Designing a minibinder against ribosomal protein uS8

The target is bacterial small ribosomal subunit protein uS8: MSVTDPIADLLTRIRNAYGAMHSTVTVSPSRMREALLHILDEEGYISGFSKDGDNIVVDLKYHENKAVVAGLKRVSKPGRRIYVGVKSIPSVQNGLGICILSTSRGILEGKKAAEIGVGGELLCEIW

The starting binder is: GEEDEDEEEEIDEEEILEIAEVLKKVYGPKRKKKLLEIAKKGKVKFSKKFRKFLRERLEYEKENQ

Computed backbone of the complex, before any changes:
């Protein structure tokens, strides 16, 4: 069958592409993937993304030939999902990094999720 | 050892201000503002590995303005 966890797949592709110093990564579009990419773009962890035919091309961000992402930790994985309540949303690097959650209100950055009072599946931490 | 890289280190005021400018250049003014707000609330602590990442960026910026 098709990919059963497109968010985990996207995060793995991004982490690997940064590790290999690639300029772009190409993925299939979905509403959840686009929502996650929008957060990364807003937070400055990618240069942007755009549709190219039936695909999304993610422009990875480098500053002075170094990736802007210091770390990306996958938390929830297909074999082991991790959920957090509002009070358990982690603070990444003293608050300078972010975490990303899948919630009843959609894919949200952790501080935003805390502001509106929802918890959810903790997808990743990035800094 | 490798475990030491996950230990948090306190960042002094002068380094915070230097890092804030690097964050603005790399990520934009929102990230700079975020760091300064954290500093207002208390001590700024990052993992050793993350501090090293930021320090390398700071040194590069000083050499290549």
């Amino acid at each position: 069958m098709s990919v059963t966890d497109p968010i985990a797949d996207l995060l793995t592709r991004i982490r690997n592409a940064y590790g290999a110093m690639h300029s772009t990564v190409t993925v299939s579009p979905s509403r959840m993937r686009e929502a996650l990419l929008h957060i990364l773009d807003e937070e400055g962890y990618i240069s942007g993304f755009s549709k190219d035919g039936d695909n999304i091309v993610v422009d990875l961000k480098y500053h002075e030939n170094k990736a802007v992402v210091a770390g990306l930790k996958r938390v929830s994985k297909p074999g082991r999902r991790i959920y957090v309540g509002v009070k358990s949303i982690p603070s990444v690097q003293n608050g300078l990094g972010i975490c990303i959650l899948s919630t009843s209100r959609g894919i949200l950055e952790g501080k935003k999720a805390a502001e509106i009072g929802v918890g959810g599946e903790l997808l990743c931490e990035i800094w | 050892g490798e475990e030491d890289e996950d230990e948090e280190e306190e960042i002094d005021e002068e380094e915070i201000l230097e890092i804030a400018e690097v964050l603005k250049k790399v990520y934009g003014p929102k990230r700079k503002k975020k760091l300064l707000e954290i500093a207002k609330k208390g001590k700024v602590k990052f993992s050793k590995k993350f501090r090293k990442f930021l320090r390398e960026r700071l040194e590069y910026e000083k050499e290549n303005q």

All structures and binding effects here are predicted by computation, and none is measured in an experiment.

What does S47T do to the starting binder? It is predicted to be advantageous. On the binder's second strand, threonine keeps serine's backbone and side-chain hydrogen bonds to target Q93, while binder K34 gains a salt bridge with target E43. Threonine's branched shape suits strands and may steady this one. The variant becomes the baseline, the best design so far, on which the next mutation is made and judged.

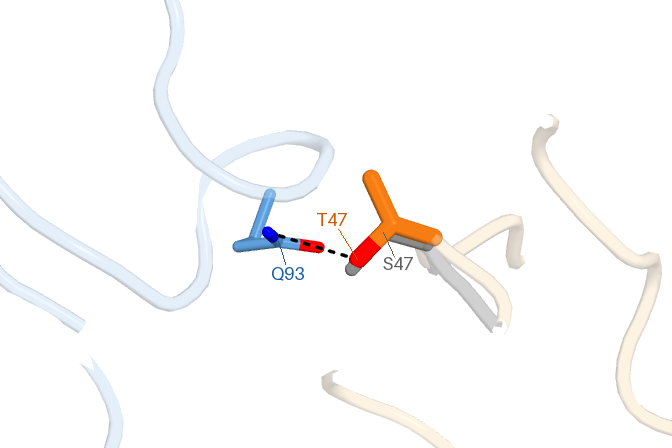
S47T beside target Q93, with the old side chain in gray, the new one in orange and target residues in blue. Here and below, any dashes link polar atoms that lie close in one sampled model; the description keeps to bonds found in a majority of the models.

How does V26M, in the binder's first helix, compare? It is predicted to be tolerated, and the baseline stays. Methionine lies against target H63 and V68 as valine does, though the backbone hydrogen bond to target K61 is lost. This patch seems to accept either hydrophobic side chain.

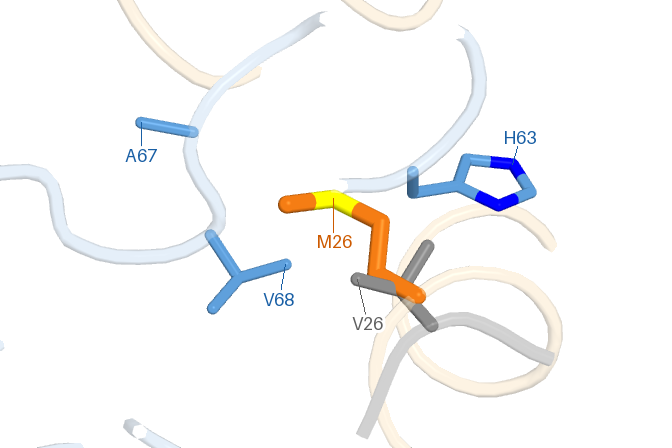
V26M with target H63, A67 and V68.

What happens with F50L in the third helix? The mutation is predicted to be severely damaging. Phenylalanine spans target A70, Q93, L96 and W127, whereas leucine reaches only Q93 and W127. A broad ring probably covers this largely hydrophobic surface better.

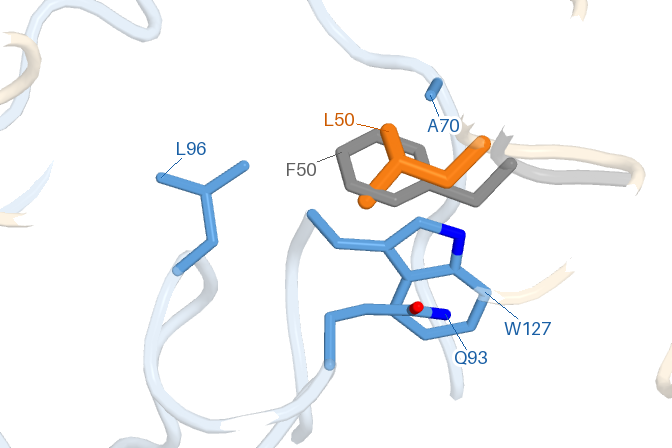
F50L with target A70, Q93, L96 and W127.

How does L23V+E56D fare? Shortening both helical side chains is predicted to be damaging. Binder L23 rests against target L96, which valine only grazes, and aspartate gives up binder E56's faint contact with target K66. Lost reach may explain this, but neither mutation is tested alone.

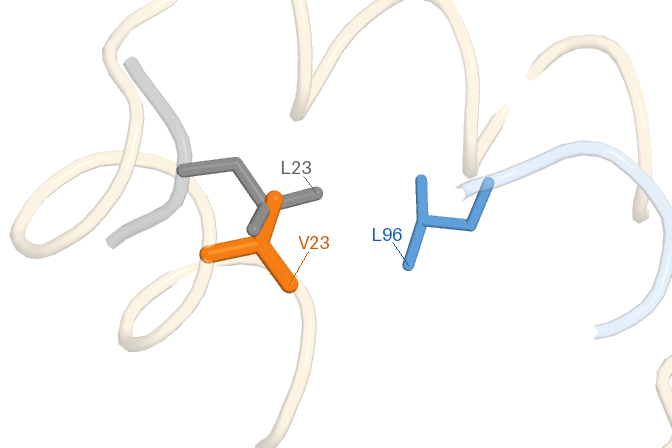
L23V with target L96.

What is the effect of F50V? Severe damage is predicted, and the binder can no longer be placed reliably on the target. Valine is smaller still than leucine and less suited to a helix, so it probably cannot replace the ring against target A70, Q93, L96 and W127.

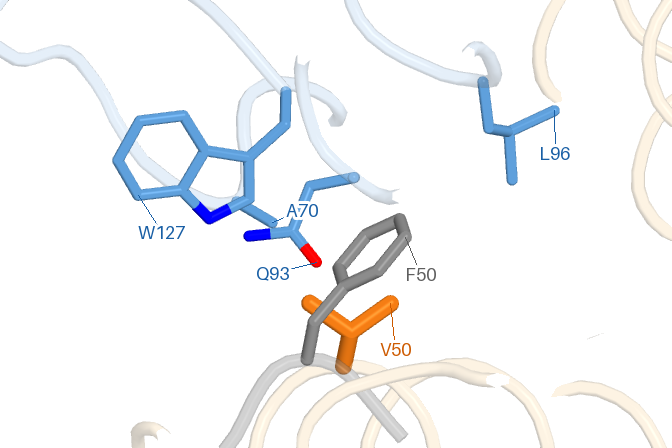
F50V with target A70, Q93, L96 and W127.

What about K34H in the second helix? This variant is predicted to be highly damaging, leaving the binding arrangement uncertain. The baseline's lysine forms a salt bridge with target E43. Histidine is shorter, bulkier near the backbone and mostly uncharged, but the contacts do not reveal which difference matters.

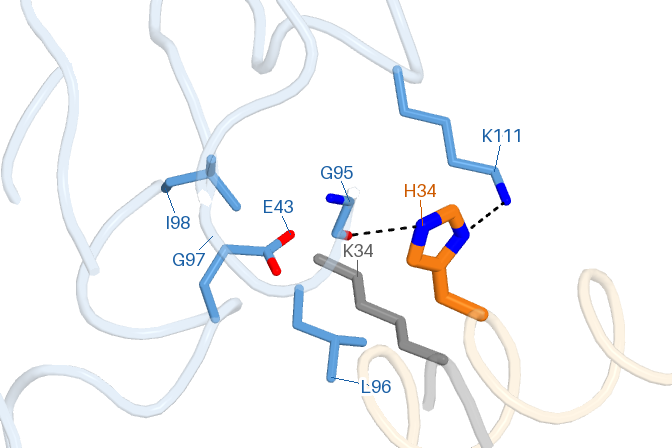
K34H with target E43, L96, I98 and K111.

How does the second helix respond to I38Y? The mutation is predicted to be very damaging, and no dependable model of the complex emerges. Isoleucine nestles against the target loop of N94, G95 and L96, where a large ring with a polar tip may not fit.

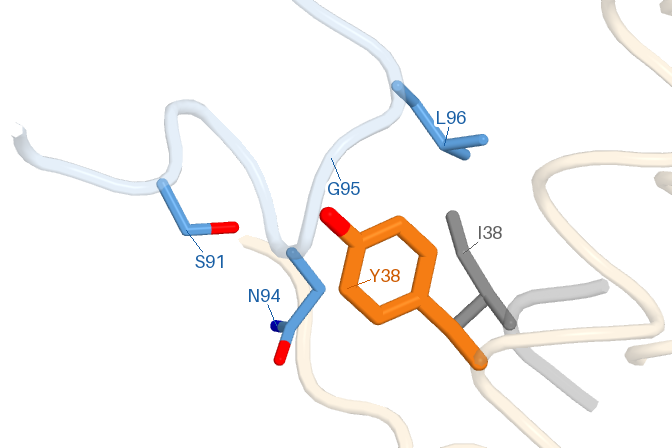
I38Y with target S91, N94, G95 and L96.

What follows from F46H on the second strand? It is predicted to be strongly damaging, with the binder's position left in doubt. Phenylalanine lies across target Q93, N94 and L96. Histidine is also a ring, but a smaller, more polar one, and likely a poor partner for the leucine.

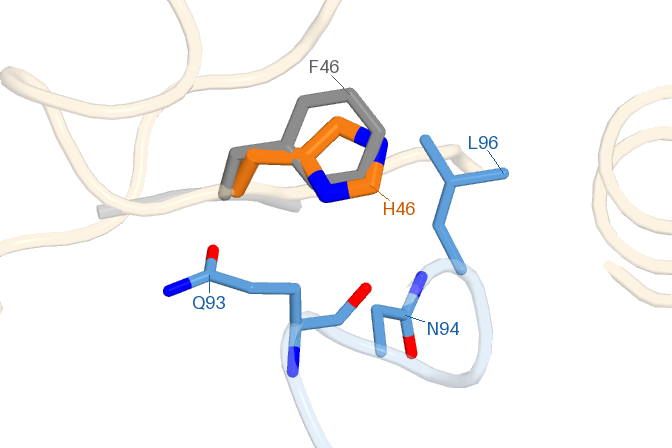
F46H with target Q93, N94 and L96.

What does F50Y do? Tyrosine is predicted to be tolerated, though it does not displace the baseline. It keeps the contacts with target A70, Q93, L96 and W127, even as binder R57 and E61 lose some with target H63. Together with leucine and valine, this suggests that position 50 needs a large aromatic ring.

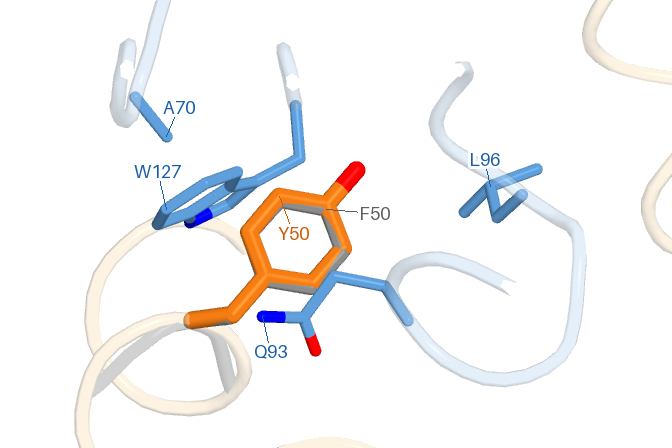
F50Y with target A70, Q93, L96 and W127.

How does K34A+F46V compare with the baseline? The pair is predicted to be damaging. Alanine cannot form the salt bridge to target E43, although binder R31 picks one up, and valine retains target Q93 but loses N94 and L96. Either mutation could be responsible. Since this variant fares less badly than K34H, lost charge alone is unlikely to explain the histidine result.

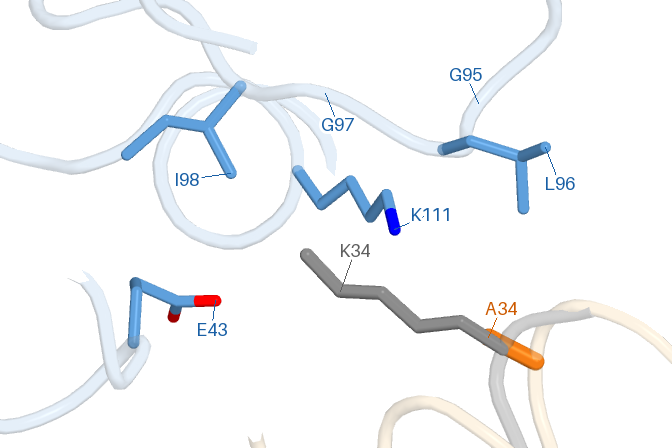
K34A with target E43, L96, I98 and K111.

What comes of V26M+Y60L? The combination is predicted to be advantageous and becomes the baseline. Methionine preserves the contacts with target K61, H63 and V68. In the third helix, leucine gives up tyrosine's hydrogen bond to target E64 but lies against both E64 and K66, perhaps along their nonpolar stems. Binder N64 also gains a hydrogen bond to target E64. V26M alone makes little difference, so the benefit presumably comes from Y60L or from the pairing.

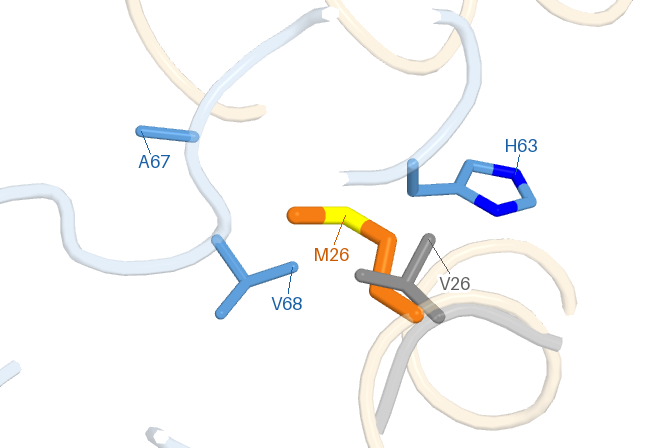
V26M with target H63, A67 and V68.

Does K30S, in the second helix, change the picture? It is predicted to be tolerated, and the baseline is kept. Neither lysine nor serine holds a lasting contact with the target here, which probably explains the indifference.

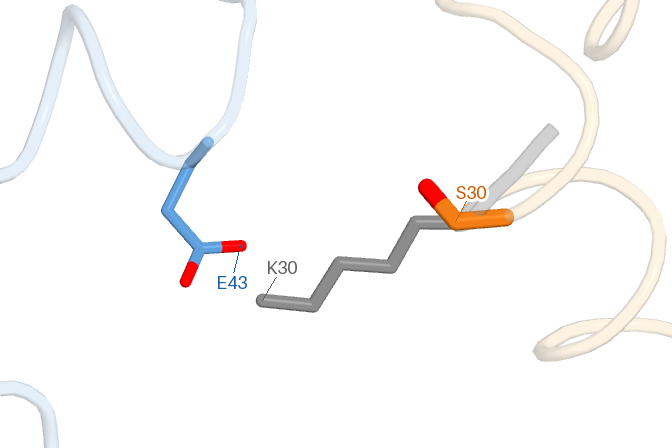
K30S with target E43.

What is the result of F46L+L60Q? Together they are predicted to be damaging. Leucine at binder position 46 keeps target Q93 and L96 but loses N94, while the polar glutamine at 60 only brushes target E64 and K66. Both patches loosen, so the blame cannot be assigned to one.

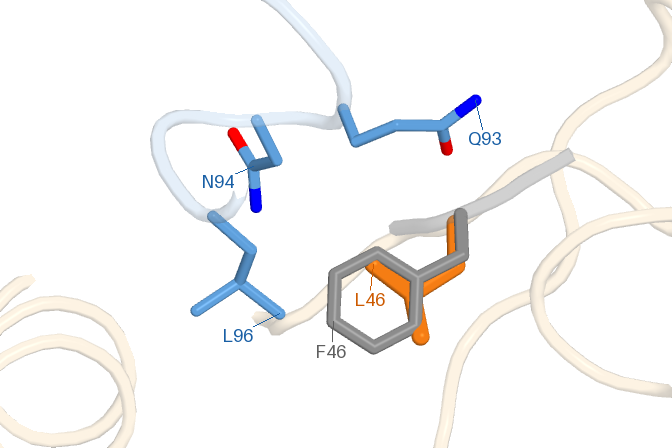
F46L with target Q93, N94 and L96.

How does the binder take R31Y+F53L? This pair is predicted to be severely damaging, and the model cannot settle on a trustworthy complex. In the second helix, R31 hydrogen bonds to target Y45 and the backbone of E43, and leans on Y45 and L96. In the third, F53 covers target V69 and A70. Both sites change shape at once, so this variant cannot separate their effects.

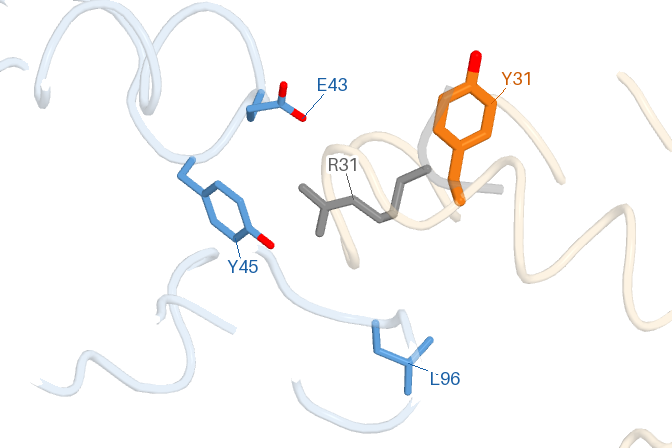
R31Y with target E43, Y45 and L96.

What does R57H do in the third helix? The mutation is predicted to be advantageous, and it joins the baseline. Histidine keeps arginine's contact with target K66 and its hydrogen bond to the backbone of A67, and it both touches and hydrogen bonds to target H63. A compact, mostly neutral ring may sit more comfortably beside a lysine than a positive arginine does. Elsewhere, binder R31 gains a salt bridge with target E43, and binder Y27 and F53 reach target G44 and K66, respectively.

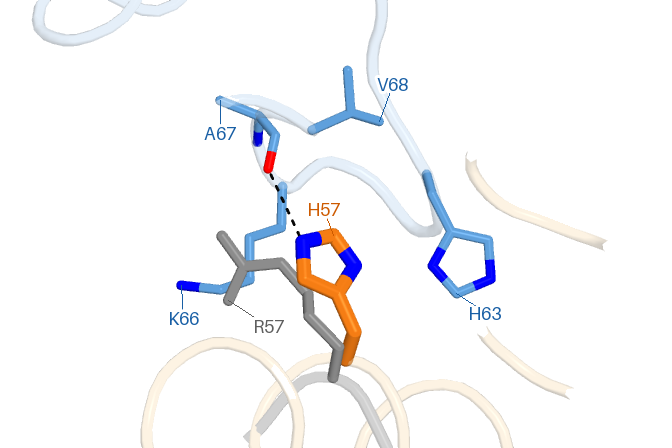
R57H with target H63, K66, A67 and V68.

How does F46R fare? It is predicted to be highly damaging. Arginine keeps none of phenylalanine's contacts with target Q93, N94 and L96, and new salt bridges from binder K34 to target E43 and E109 do not compensate. All the variants at position 46 are consistent with a need for a large nonpolar ring.

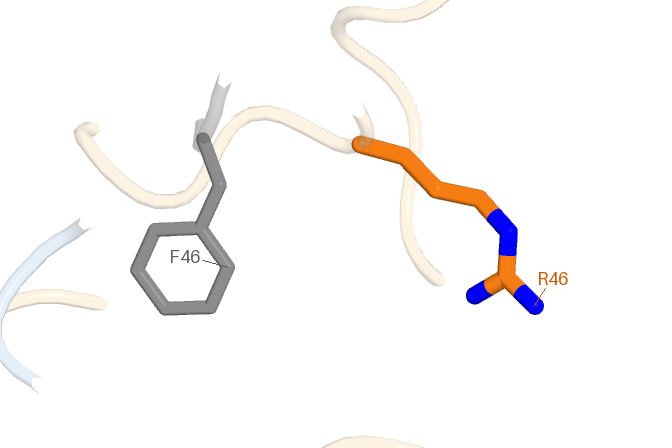
F46R, with the old binder laid onto the new pose and no target residue close enough to be drawn.

What happens with T47N? Asparagine is predicted to be damaging. Threonine's backbone and side-chain hydrogen bonds to target Q93 both disappear, leaving only a glancing contact. Serine and threonine each offer a hydroxyl close to the backbone, a geometry that asparagine's amide probably cannot copy.

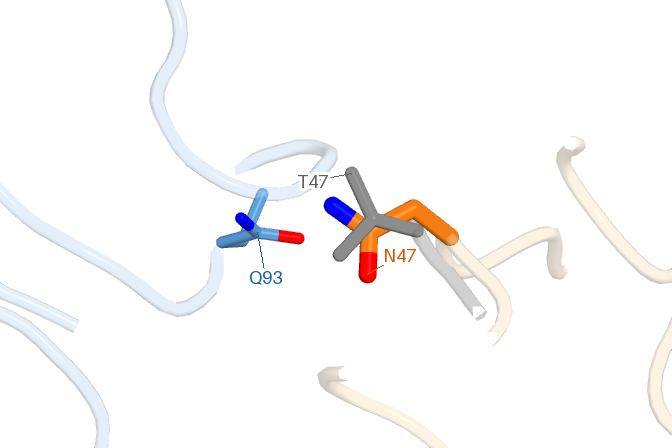
T47N with target Q93.

And what does R31Y do on its own? It is predicted to be severely damaging, again without a credible placement of the binder. Arginine combines a salt bridge to target E43, hydrogen bonds to E43 and Y45, and a long stem against Y45 and L96. A rigid, neutral tyrosine probably cannot do all this. R31Y could thus account for the earlier result with F53L, whose own effect remains unknown.

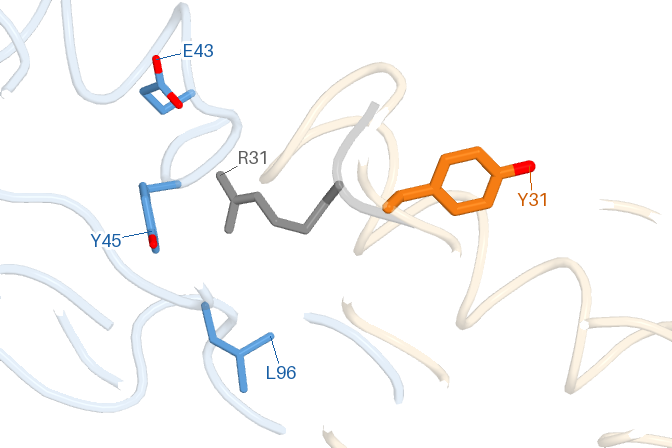
R31Y with target E43, Y45 and L96.

The best design overall carries V26M+S47T+R57H+Y60L. It is predicted to be far better than the start, and its interface is modelled with confidence.

Its sequence is: GEEDEDEEEEIDEEEILEIAEVLKKMYGPKRKKKLLEIAKKGKVKFTKKFRKFLREHLELEKENQ

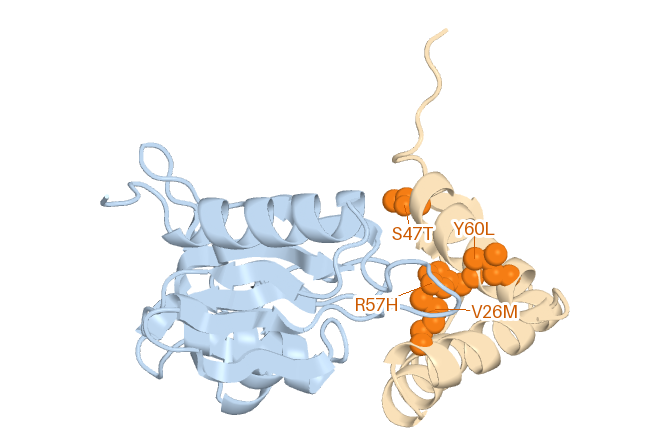
The whole final complex, with the target in pale blue, the binder in pale orange and the side chains that differ from the start as orange spheres.

For this target, the predictions favor hydrophobic cover around its L96. That means phenylalanine at binder position 46, phenylalanine or tyrosine at 50, isoleucine at 38 and probably leucine at 23. They also favor well-placed polar groups on the binder: arginine at 31 for target E43 and Y45, threonine at 47 for target Q93, and histidine at 57 for target H63 and A67. Leucine at binder position 60 appears to suit target E64 and K66, at least alongside M26. Binder Y27 and F53 also line the interface near target V68, though neither is tested alone.

Binder position 26 accepts valine or methionine, and 30 accepts lysine or serine, while lysine remains the safest choice at 34. The predictions argue against small aliphatic side chains at 50, polar or charged ones and probably smaller ones at 46, tyrosine at 31 or 38, histidine at 34, and asparagine at 47.